Mutations in an antibody Fv designed against a DUF4019 domain protein

The target was a DUF4019 domain-containing protein from Gammaproteobacteria.

Target sequence: MKKLILILSLCISSVAWANPMSGSSAAQEWLNIIDAGQYGESWQKAGSFFKSQLSQNKWESILKGIRIPLGKVTSRAELSAKKYSTLPGVPDGKYLVIQFKTEFQNKKSSTETLTLSKNSGQWLPVGYFIN

Starting heavy and light chains, each numbered sequentially: VH: DVQLQESGPSLVKPSQTLSLTCSVTGDSVSSFMWSWIRKFPGNRLEYMGYVVLLVPPEYNPSLKSRISITRDTSKNQYYLDLNSVTTEDTATYYCANLFSGYWGQGTLVTVSA VL: DIVLTQSPATLSVTPGNSVSLSCRASQSVSIFLHWYQQKSHESPRLLIKAATSLESGIPSRFSGSGSGTDFTLSINSVETEDFGMYFCQQSYESPTTFGGGTKLEIK

Modelled complex:
Amino acid sequence: MKKLILILSLCISSVAWANPMSGSSAAQEWLNIIDAGQYGESWQKAGSFFKSQLSQNKWESILKGIRIPLGKVTSRAELSAKKYSTLPGVPDGKYLVIQFKTEFQNKKSSTETLTLSKNSGQWLPVGYFIN
Amino acid sequence: DVQLQESGPSLVKPSQTLSLTCSVTGDSVSSFMWSWIRKFPGNRLEYMGYVVLLVPPEYNPSLKSRISITRDTSKNQYYLDLNSVTTEDTATYYCANLFSGYWGQGTLVTVSA
Amino acid sequence: DIVLTQSPATLSVTPGNSVSLSCRASQSVSIFLHWYQQKSHESPRLLIKAATSLESGIPSRFSGSGSGTDFTLSINSVETEDFGMYFCQQSYESPTTFGGGTKLEIK
């Protein structure tokens, strides 16, 4: 009888932390849009602060300049996810900064940093950079 | 058209803080990445660091105990502070957007007693 | 840090002739190698991004080639406005680094 394995799985499920994981799910969905080359859609699905700082056309030009030379993503793993109530140069609020270790066809060791804001009531991207 | 212009002192004494301003027109300092680079006598270029909207700044490790790069979106400016300078910090300092390839004209800063 | 070595240090050329400038990286930078021009008393100007991509507004006589560790900037039929300094830059690994430059001068 494998009841002990079910108990461990049930404990993991019962503490699945649905609230902390919603920001990571929003991040993955948004990055999937970018990975598919849908840069205009990534702007349209970003937070209002991001849209107030960058036009759609400028964002598409930036992402083409960054992502095309890198090639396709070959792996991505979350390294960290940290919540903040303050960040420099922006209004106080609820922010989540997620870092990923990402491999691209043309660059095997990169860090993607994605900042999300919960200002609208849901986690929306407001900052993205690849190092 | 995007234009960058450095301003600040041309002479700084050893052990003081070097503070420079980059004024940007034709683009917003909040819109992506903004860098400082310096060129030493003998034409060696050194990347110093950058700021990006809502992403932690990254500094050259050779400088990270002494350097701070900040911005003021209301003035559309970003800044370099380099602490505890020595004569080896004498260089022409450039602000730049390395992604778009726009650079300022540079400002020579001499560190001398 | 990745060291970029440019050669030659100085290149003298008669206008109308073609030249090639070399940039060699101490380790692979894939295609993340960029070329700049800096004329006397001017800001650096981006010519080539990602080894081969000619920037908008740059004359087609400029071209870039290479990947990994060996990169070349070629100028077909050099014009008098082309004289000045040329730098390579890598953006593959932090911190970004620059080459020592090649001075292109009139022969």
């Amino acid at each position: 009888m494998k009841k002990l394995i079910l108990i461990l799985s049930l404990c993991i499920s019962s503490v699945a932390w649905a609230n902390p994981m919603s920001g990571s799910s929003a991040a993955q969905e948004w990055l999937n849009i970018i990975d598919a080359g849908q840069y205009g859609e990534s702007w349209q699905k970003a937070g209002s602060f991001f849209k107030s700082q960058l036009s759609q056309n400028k964002w598409e030009s930036i992402l083409k300049g960054i992502r095309i030379p890198l090639g396709k993503v070959t792996s991505r793993a979350e390294l960290s996810a940290k919540k903040y109530s303050t960040l420099p140069g922006v209004p106080d609020g609820k922010y989540l900064v997620i870092q990923f270790k990402t491999e691209f066809q043309n660059k095997k060791s990169s860090t993607e940093t994605l900042t999300l804001s919960k200002n609208s009531g849901q986690w929306l991207p407001v900052g993205y950079f690849i190092n | 058209d995007v234009q960058l212009q450095e301003s600040g002192p041309s002479l700084v004494k050893p052990s003081q803080t070097l503070s420079l301003t980059c004024s940007v027109t034709g683009d917003s300092v909040s819109s992506f990445m903004w860098s400082w680079i310096r060129k030493f006598p003998g034409n060696r270029l050194e990347y110093m660091g950058y700021v990006v909207l809502l992403v932690p700044p990254e500094y050259n490790p050779s400088l990270k105990s002494r350097i701070s790069i900040t911005r003021d979106t209301s003035k559309n400016q970003y800044y370099l502070d380099l602490n505890s300078v020595t004569t080896e910090d004498t260089a022409t300092y450039y602000c730049a957007n390395l992604f778009s390839g726009y650079w300022g004209q540079g400002t020579l800063v001499t560190v001398s007693a | 840090d990745i060291v970029l070595t440019q050669s030659p240090a100085t290149l003298s050329v008669t206008p109308g002739n073609s030249v090639s400038l070399s940039c060699r990286a101490s380790q692979s930078v894939s295609i993340f190698l960029h070329w700049y021009q800096q004329k006397s008393h001017e800001s650096p100007r981006l010519l080539i991004k990602a080894a081969t991509s000619l920037e908008s507004g740059i004359p087609s006589r400029f071209s870039g080639s290479g990947s990994g560790t060996d990169f070349t900037l070629s100028i077909n039929s050099v014009e008098t406005e082309d004289f000045g300094m040329y730098f390579c830059q890598q953006s593959y690994e932090s911190p970004t680094t620059f080459g020592g430059g090649t001075k292109l001068e009139i022969k």

Nothing here rests on binding measurements; every structure and effect is a prediction.

1. The first trial combined heavy S30T, F32Y and L54F. Heavy Ser30 had hydrogen-bonded to target Gln53, heavy Phe32 had rested on target Ile62, Ile66 and Phe129, and heavy Leu54 had occupied a pocket formed by target Phe49, Leu87, Val90 and Val126. Predicted binding improved over the starting design, and all three mutations were kept. Heavy Thr30 packed against target Gln53 and bonded to its backbone, while heavy Tyr32 retained its predecessor's contacts. Heavy Phe54 exchanged target Leu87 for Tyr95 and Thr115, preserving a backbone hydrogen bond to the latter. The ring may have filled the pocket better, although no mutation was tested alone.

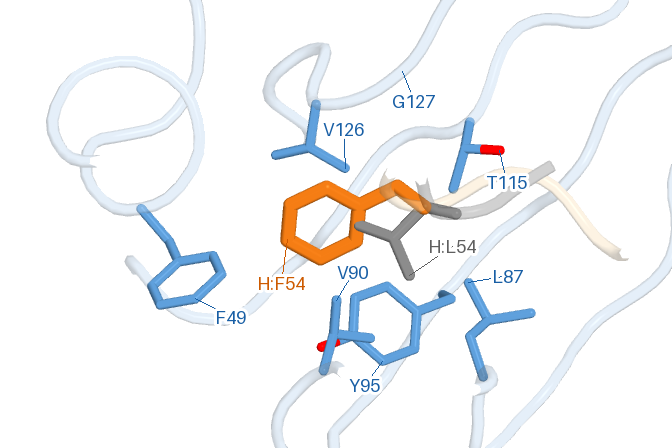
Heavy L54F near target Phe49, Val90, Tyr95 and Val126, with the old side chain gray, the new one orange and target residues blue. In every panel, a dashed line is a polar contact in that particular model; only those that persist from model to model count as bonds in the text.

2. Heavy F99L altered a CDR-H3 residue lying against Ile62, Gly65 and Ile66 of a target helix. Versus the best design so far, this variant was probably an equally good binder, and it was not adopted. Leucine lost target Gly65 but reached both isoleucines, and heavy Tyr32 gained a hydrogen bond to the backbone of target Ile130. An aromatic ring therefore seemed dispensable at heavy position 99.

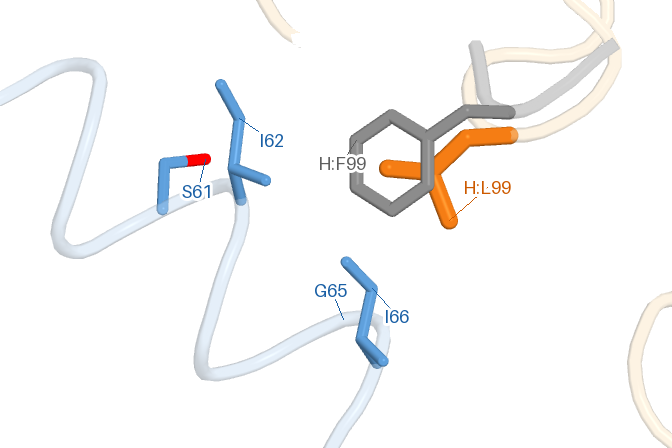
Heavy F99L beside target Ile62, Gly65 and Ile66.

3. Heavy D27Q and F54M were introduced with light F32I. Heavy Asp27 had formed a salt bridge with target Lys58, heavy Phe54 had occupied the pocket, and light Phe32 had covered target Pro69, Leu70 and Asn106. As a result of these mutations, much predicted affinity was lost, and they were discarded. Neutral heavy Gln27 only grazed the lysine, and light Ile32 held only target Pro69. Heavy Met54 kept the pocket contacts, so the missing charge pair and reduced light-chain coverage were the more evident explanations.

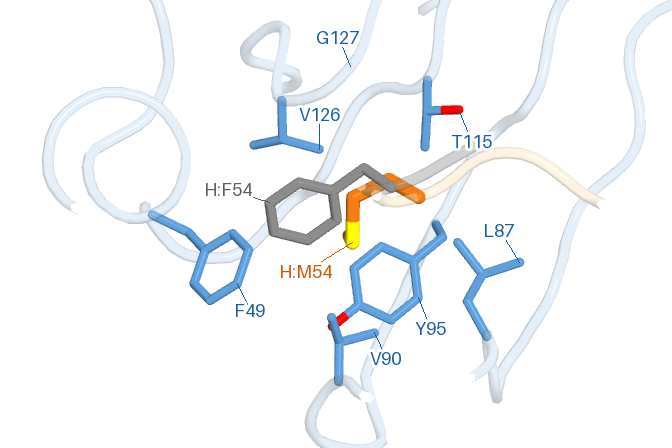
Heavy F54M among target Phe49, Val90, Tyr95 and Val126.

4. Heavy T30S and Y32F restored the starting residues facing target Gln53 and the Ile62, Ile66 and Phe129 patch; light T52S changed a residue with no stable target contact. Modelled binding deteriorated versus the best design so far, which was retained. Packing changed little, although heavy Ser30 bonded to target Gln53 without engaging its backbone. The threonine methyl or tyrosine hydroxyl may have been useful, but the light-chain mutation could not be excluded as a cause.

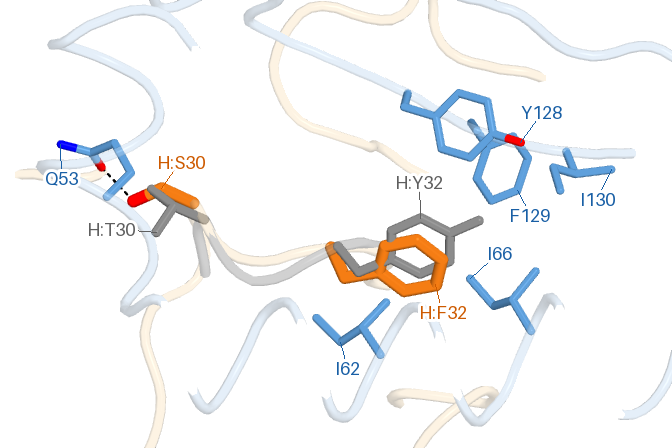
Heavy Y32F and T30S near target Gln53, Ile62, Ile66 and Phe129.

5. Heavy S31E and Y32L were combined with light F32I. Heavy Ser31 had only brushed target Leu54, Lys58 and Ile62, whereas heavy Tyr32 and light Phe32 had covered the patches around target Ile66 and Pro69, respectively. Versus the best design so far, the variant was probably a far weaker binder, and it was rejected. Heavy Glu31 formed a salt bridge with target Lys58, but heavy Leu32 reached only target Ile62, and light Ile32 only target Pro69. The added charge pair apparently could not offset the loss of two broad aromatic surfaces.

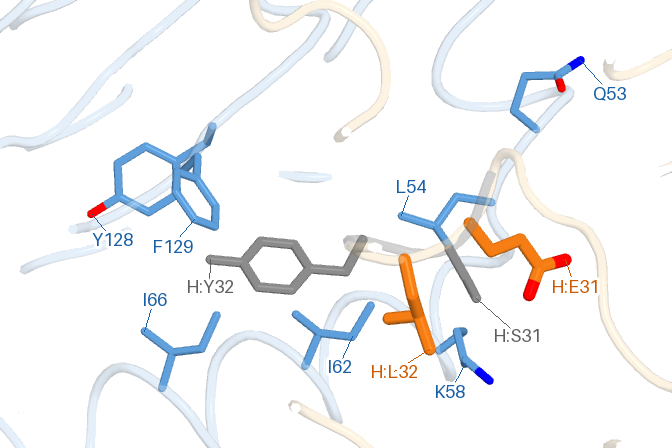
Heavy Y32L and S31E near target Lys58, Ile62, Ile66 and Phe129.

6. Heavy Y32M and Y50P replaced two tyrosines that both touched target Phe129, the first also contacting target Ile62 and Ile66. These mutations cost a large amount of predicted affinity and were dropped. Heavy Met32 lost target Ile66, heavy Pro50 made no lasting contact, and heavy Met33 and Val52 also disengaged from target Phe129. Proline, which constrains the backbone and lacks an amide hydrogen, may have disturbed the whole cluster around that ring.

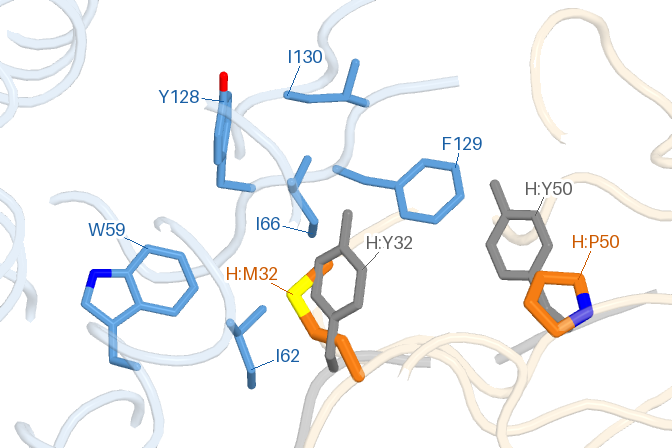
Heavy Y32M and Y50P with target Ile62, Ile66 and Phe129.

7. Heavy Y32D and V52A again changed two neighbors of target Phe129, including the tyrosine that extended to target Ile62 and Ile66. Computed binding deteriorated sharply, and the best design so far stood. The variant could not be placed reliably on the target, so its contacts were unknown. A carboxylate facing a nonpolar patch and a shortened side chain nearby would both be expected to hinder association.

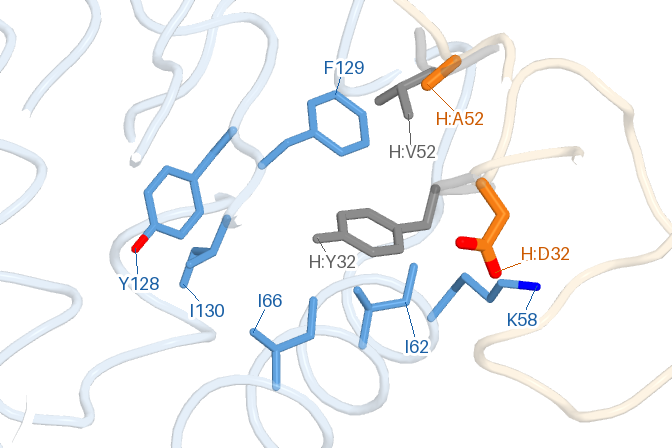
Heavy Y32D and V52A with target Ile62, Ile66 and Phe129.

8. Heavy F54E changed the residue enclosed by target Phe49, Val90, Tyr95 and Val126, and light S91D changed one at the margin of target Lys107. Versus the best design so far, this variant was probably much the weaker binder, and it was set aside. Heavy Glu54 stayed in the pocket but lost target Tyr95, and heavy Val55 left target Phe129. Light Asp91 made a backbone hydrogen bond to target Lys107, without a salt bridge. Burying a charge in the largely nonpolar pocket was the likeliest penalty.

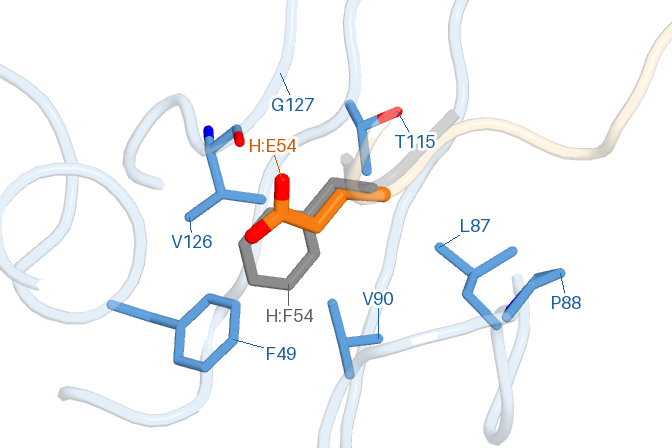
Heavy F54E among target Phe49, Val90, Thr115 and Val126.

9. Heavy S28L and F54W were made with light S94A. Heavy Ser28 had lacked a stable contact, heavy Phe54 had sat in the pocket, and light Ser94 had grazed target Asn131. As a result of these mutations, predicted affinity was lost, and none was kept. Heavy Leu28 only skimmed target Gln53, and light Ala94 made no persistent contact. Heavy Trp54 shifted toward target Phe50, Leu54 and Gly127, gaining a hydrogen bond to the backbone of target Val126 but leaving target Phe49, Val90 and Tyr95. The indole may have been too large for phenylalanine's place.

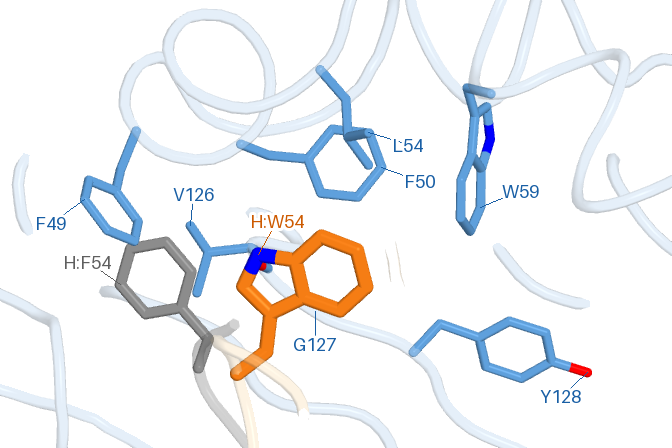
Heavy F54W near target Phe49, Phe50, Leu54 and Val126.

10. Heavy V55I lengthened a CDR-H2 side chain resting on target Thr113 and Phe129. Predicted binding improved over the best design so far, and the mutation was carried forward. Isoleucine kept both contacts and added target Gly127 and Tyr128. Because this was the only mutation, the gain could be assigned to it; the extra carbon probably filled space over the target strand.

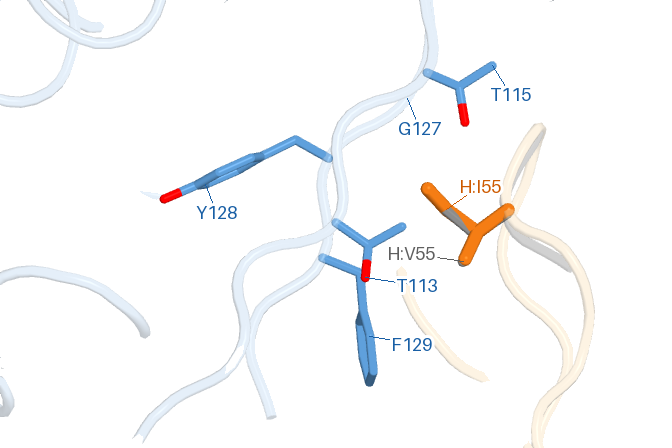
Heavy V55I against target Thr113, Gly127, Tyr128 and Phe129.

11. Heavy Y32V and V52L were combined with light F32W. Both heavy residues had touched target Phe129, the tyrosine also engaging target Ile62, Ile66 and the Ile130 backbone, while light Phe32 had spanned target Pro69, Leu70, Asn106 and Lys107. Versus the best design so far, the variant was probably a far weaker binder, and it was abandoned. Heavy Leu52 and light Trp32 preserved their contacts, the latter adding a hydrogen bond to the backbone of target Asn106. Heavy Val32, however, no longer held the target, and heavy Thr30 lost its bond to target Gln53. Removal of the tyrosine was thus the most plausible cause.

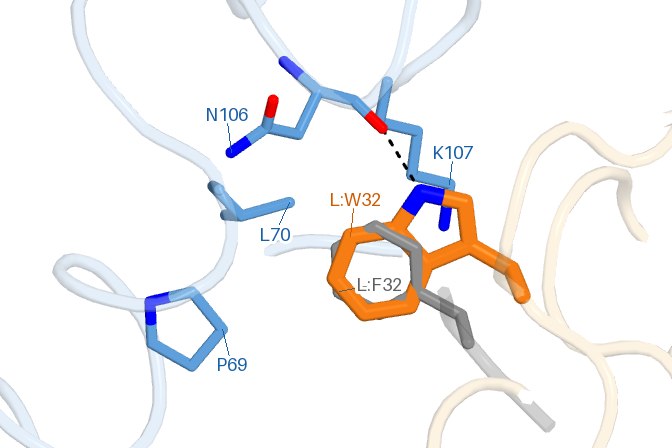
Light F32W beside target Pro69, Leu70, Asn106 and Lys107.

12. Heavy P57S replaced a proline that leaned on target Pro88. Predicted affinity was neither appreciably gained nor lost, and the proline was retained. Serine made no steady contact, suggesting that the pairing with this target loop contributed little.

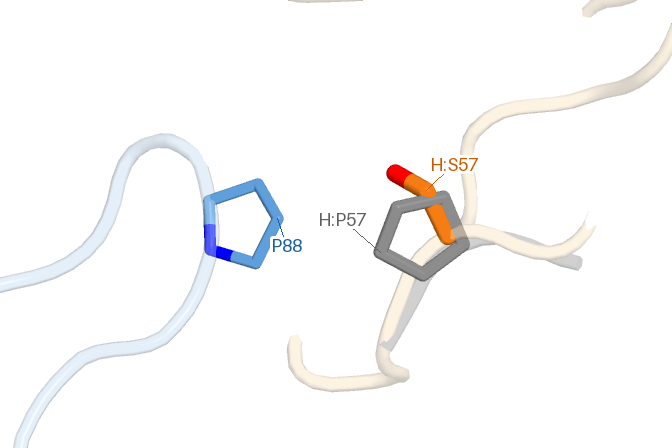
Heavy P57S near target Pro88.

13. Light Y92G and S94K both lay in CDR-L3. Light Tyr92 had packed against target Lys107 and made a backbone hydrogen bond to it, while light Ser94 had hardly touched target Asn131. Modelled binding improved over the best design so far, and both mutations were adopted. Light Gly92 only grazed target Lys107 and Ser109, whereas light Lys94 packed against target Asn131. The lysine's reach or the glycine's flexibility may have helped, but the contacts did not fully explain the gain.

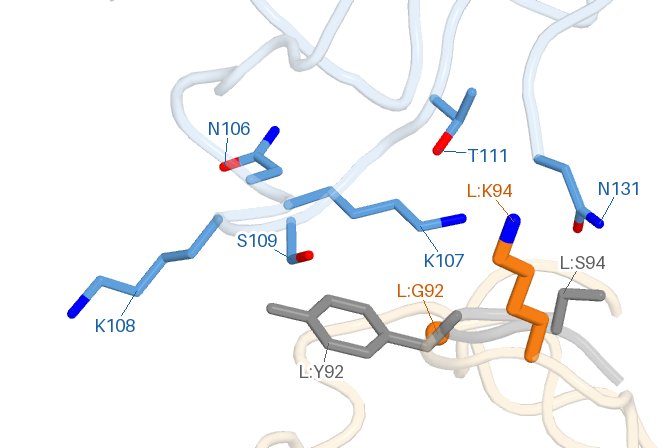
Light Y92G and S94K near target Lys107, Ser109 and Asn131.

14. Light F32Y and G92E changed the ring spanning target Pro69, Leu70, Asn106 and Lys107, and the glycine bordering that lysine. Versus the best design so far, the variant was probably the weaker binder, and it was not kept. Light Tyr32 bonded to the backbone of target Asn106 but lost target Pro69, and light Glu92 touched target Lys107 without forming a salt bridge. Light Ser30 also lost its bond to target Asn106, and heavy Phe99 left target Ile62. The added polar groups may have displaced existing contacts.

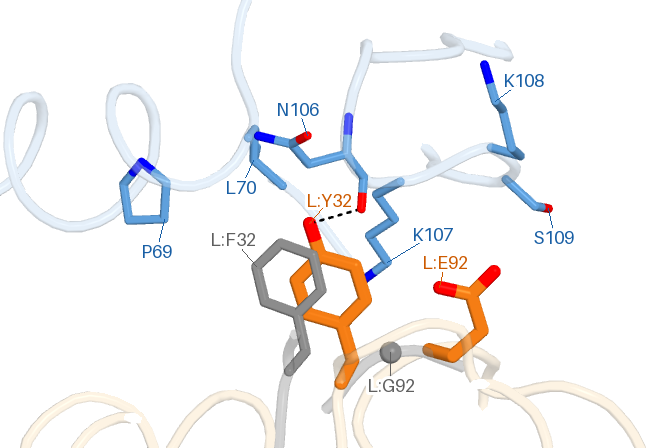
Light F32Y and G92E near target Pro69, Leu70, Asn106 and Lys107.

The best design overall came from trial 13 and carried heavy S30T, F32Y, L54F and V55I with light Y92G and S94K. It was predicted to bind far better than the starting design, with a confidently modelled interface.

Final sequences: VH: DVQLQESGPSLVKPSQTLSLTCSVTGDSVTSYMWSWIRKFPGNRLEYMGYVVLFIPPEYNPSLKSRISITRDTSKNQYYLDLNSVTTEDTATYYCANLFSGYWGQGTLVTVSA VL: DIVLTQSPATLSVTPGNSVSLSCRASQSVSIFLHWYQQKSHESPRLLIKAATSLESGIPSRFSGSGSGTDFTLSINSVETEDFGMYFCQQSGEKPTTFGGGTKLEIK

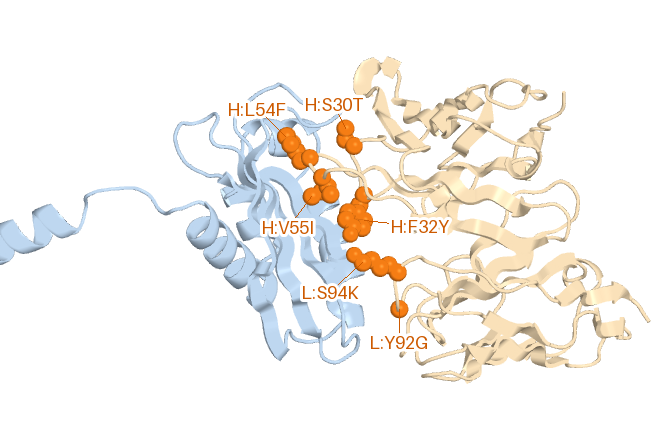
The final complex, with the target pale blue, the binder pale orange and side chains that differ from the start as orange spheres.

The predictions favored close nonpolar packing at three sites, although most evidence came from combined mutations. The target surface of Ile62, Ile66 and Phe129 suited tyrosine at heavy 32, supported by heavy Met33, Tyr50 and Val52, isoleucine at heavy 55, and phenylalanine or leucine at heavy 99. The pocket around target Phe49, Val90 and Tyr95 suited phenylalanine at heavy 54. Target Pro69 and Leu70 suited an aromatic ring at light 32, with phenylalanine the best supported. Around these sites, the favored design paired heavy Asp27 with target Lys58, heavy Thr30 with target Gln53, and light Lys94, accompanied by light Gly92, with target Asn131.

The predictions argued against non-aromatic residues at position 32 of either chain, a charge or tryptophan at heavy 54, and proline at heavy 50. New hydrogen bonds or salt bridges generally did not compensate for lost nonpolar packing.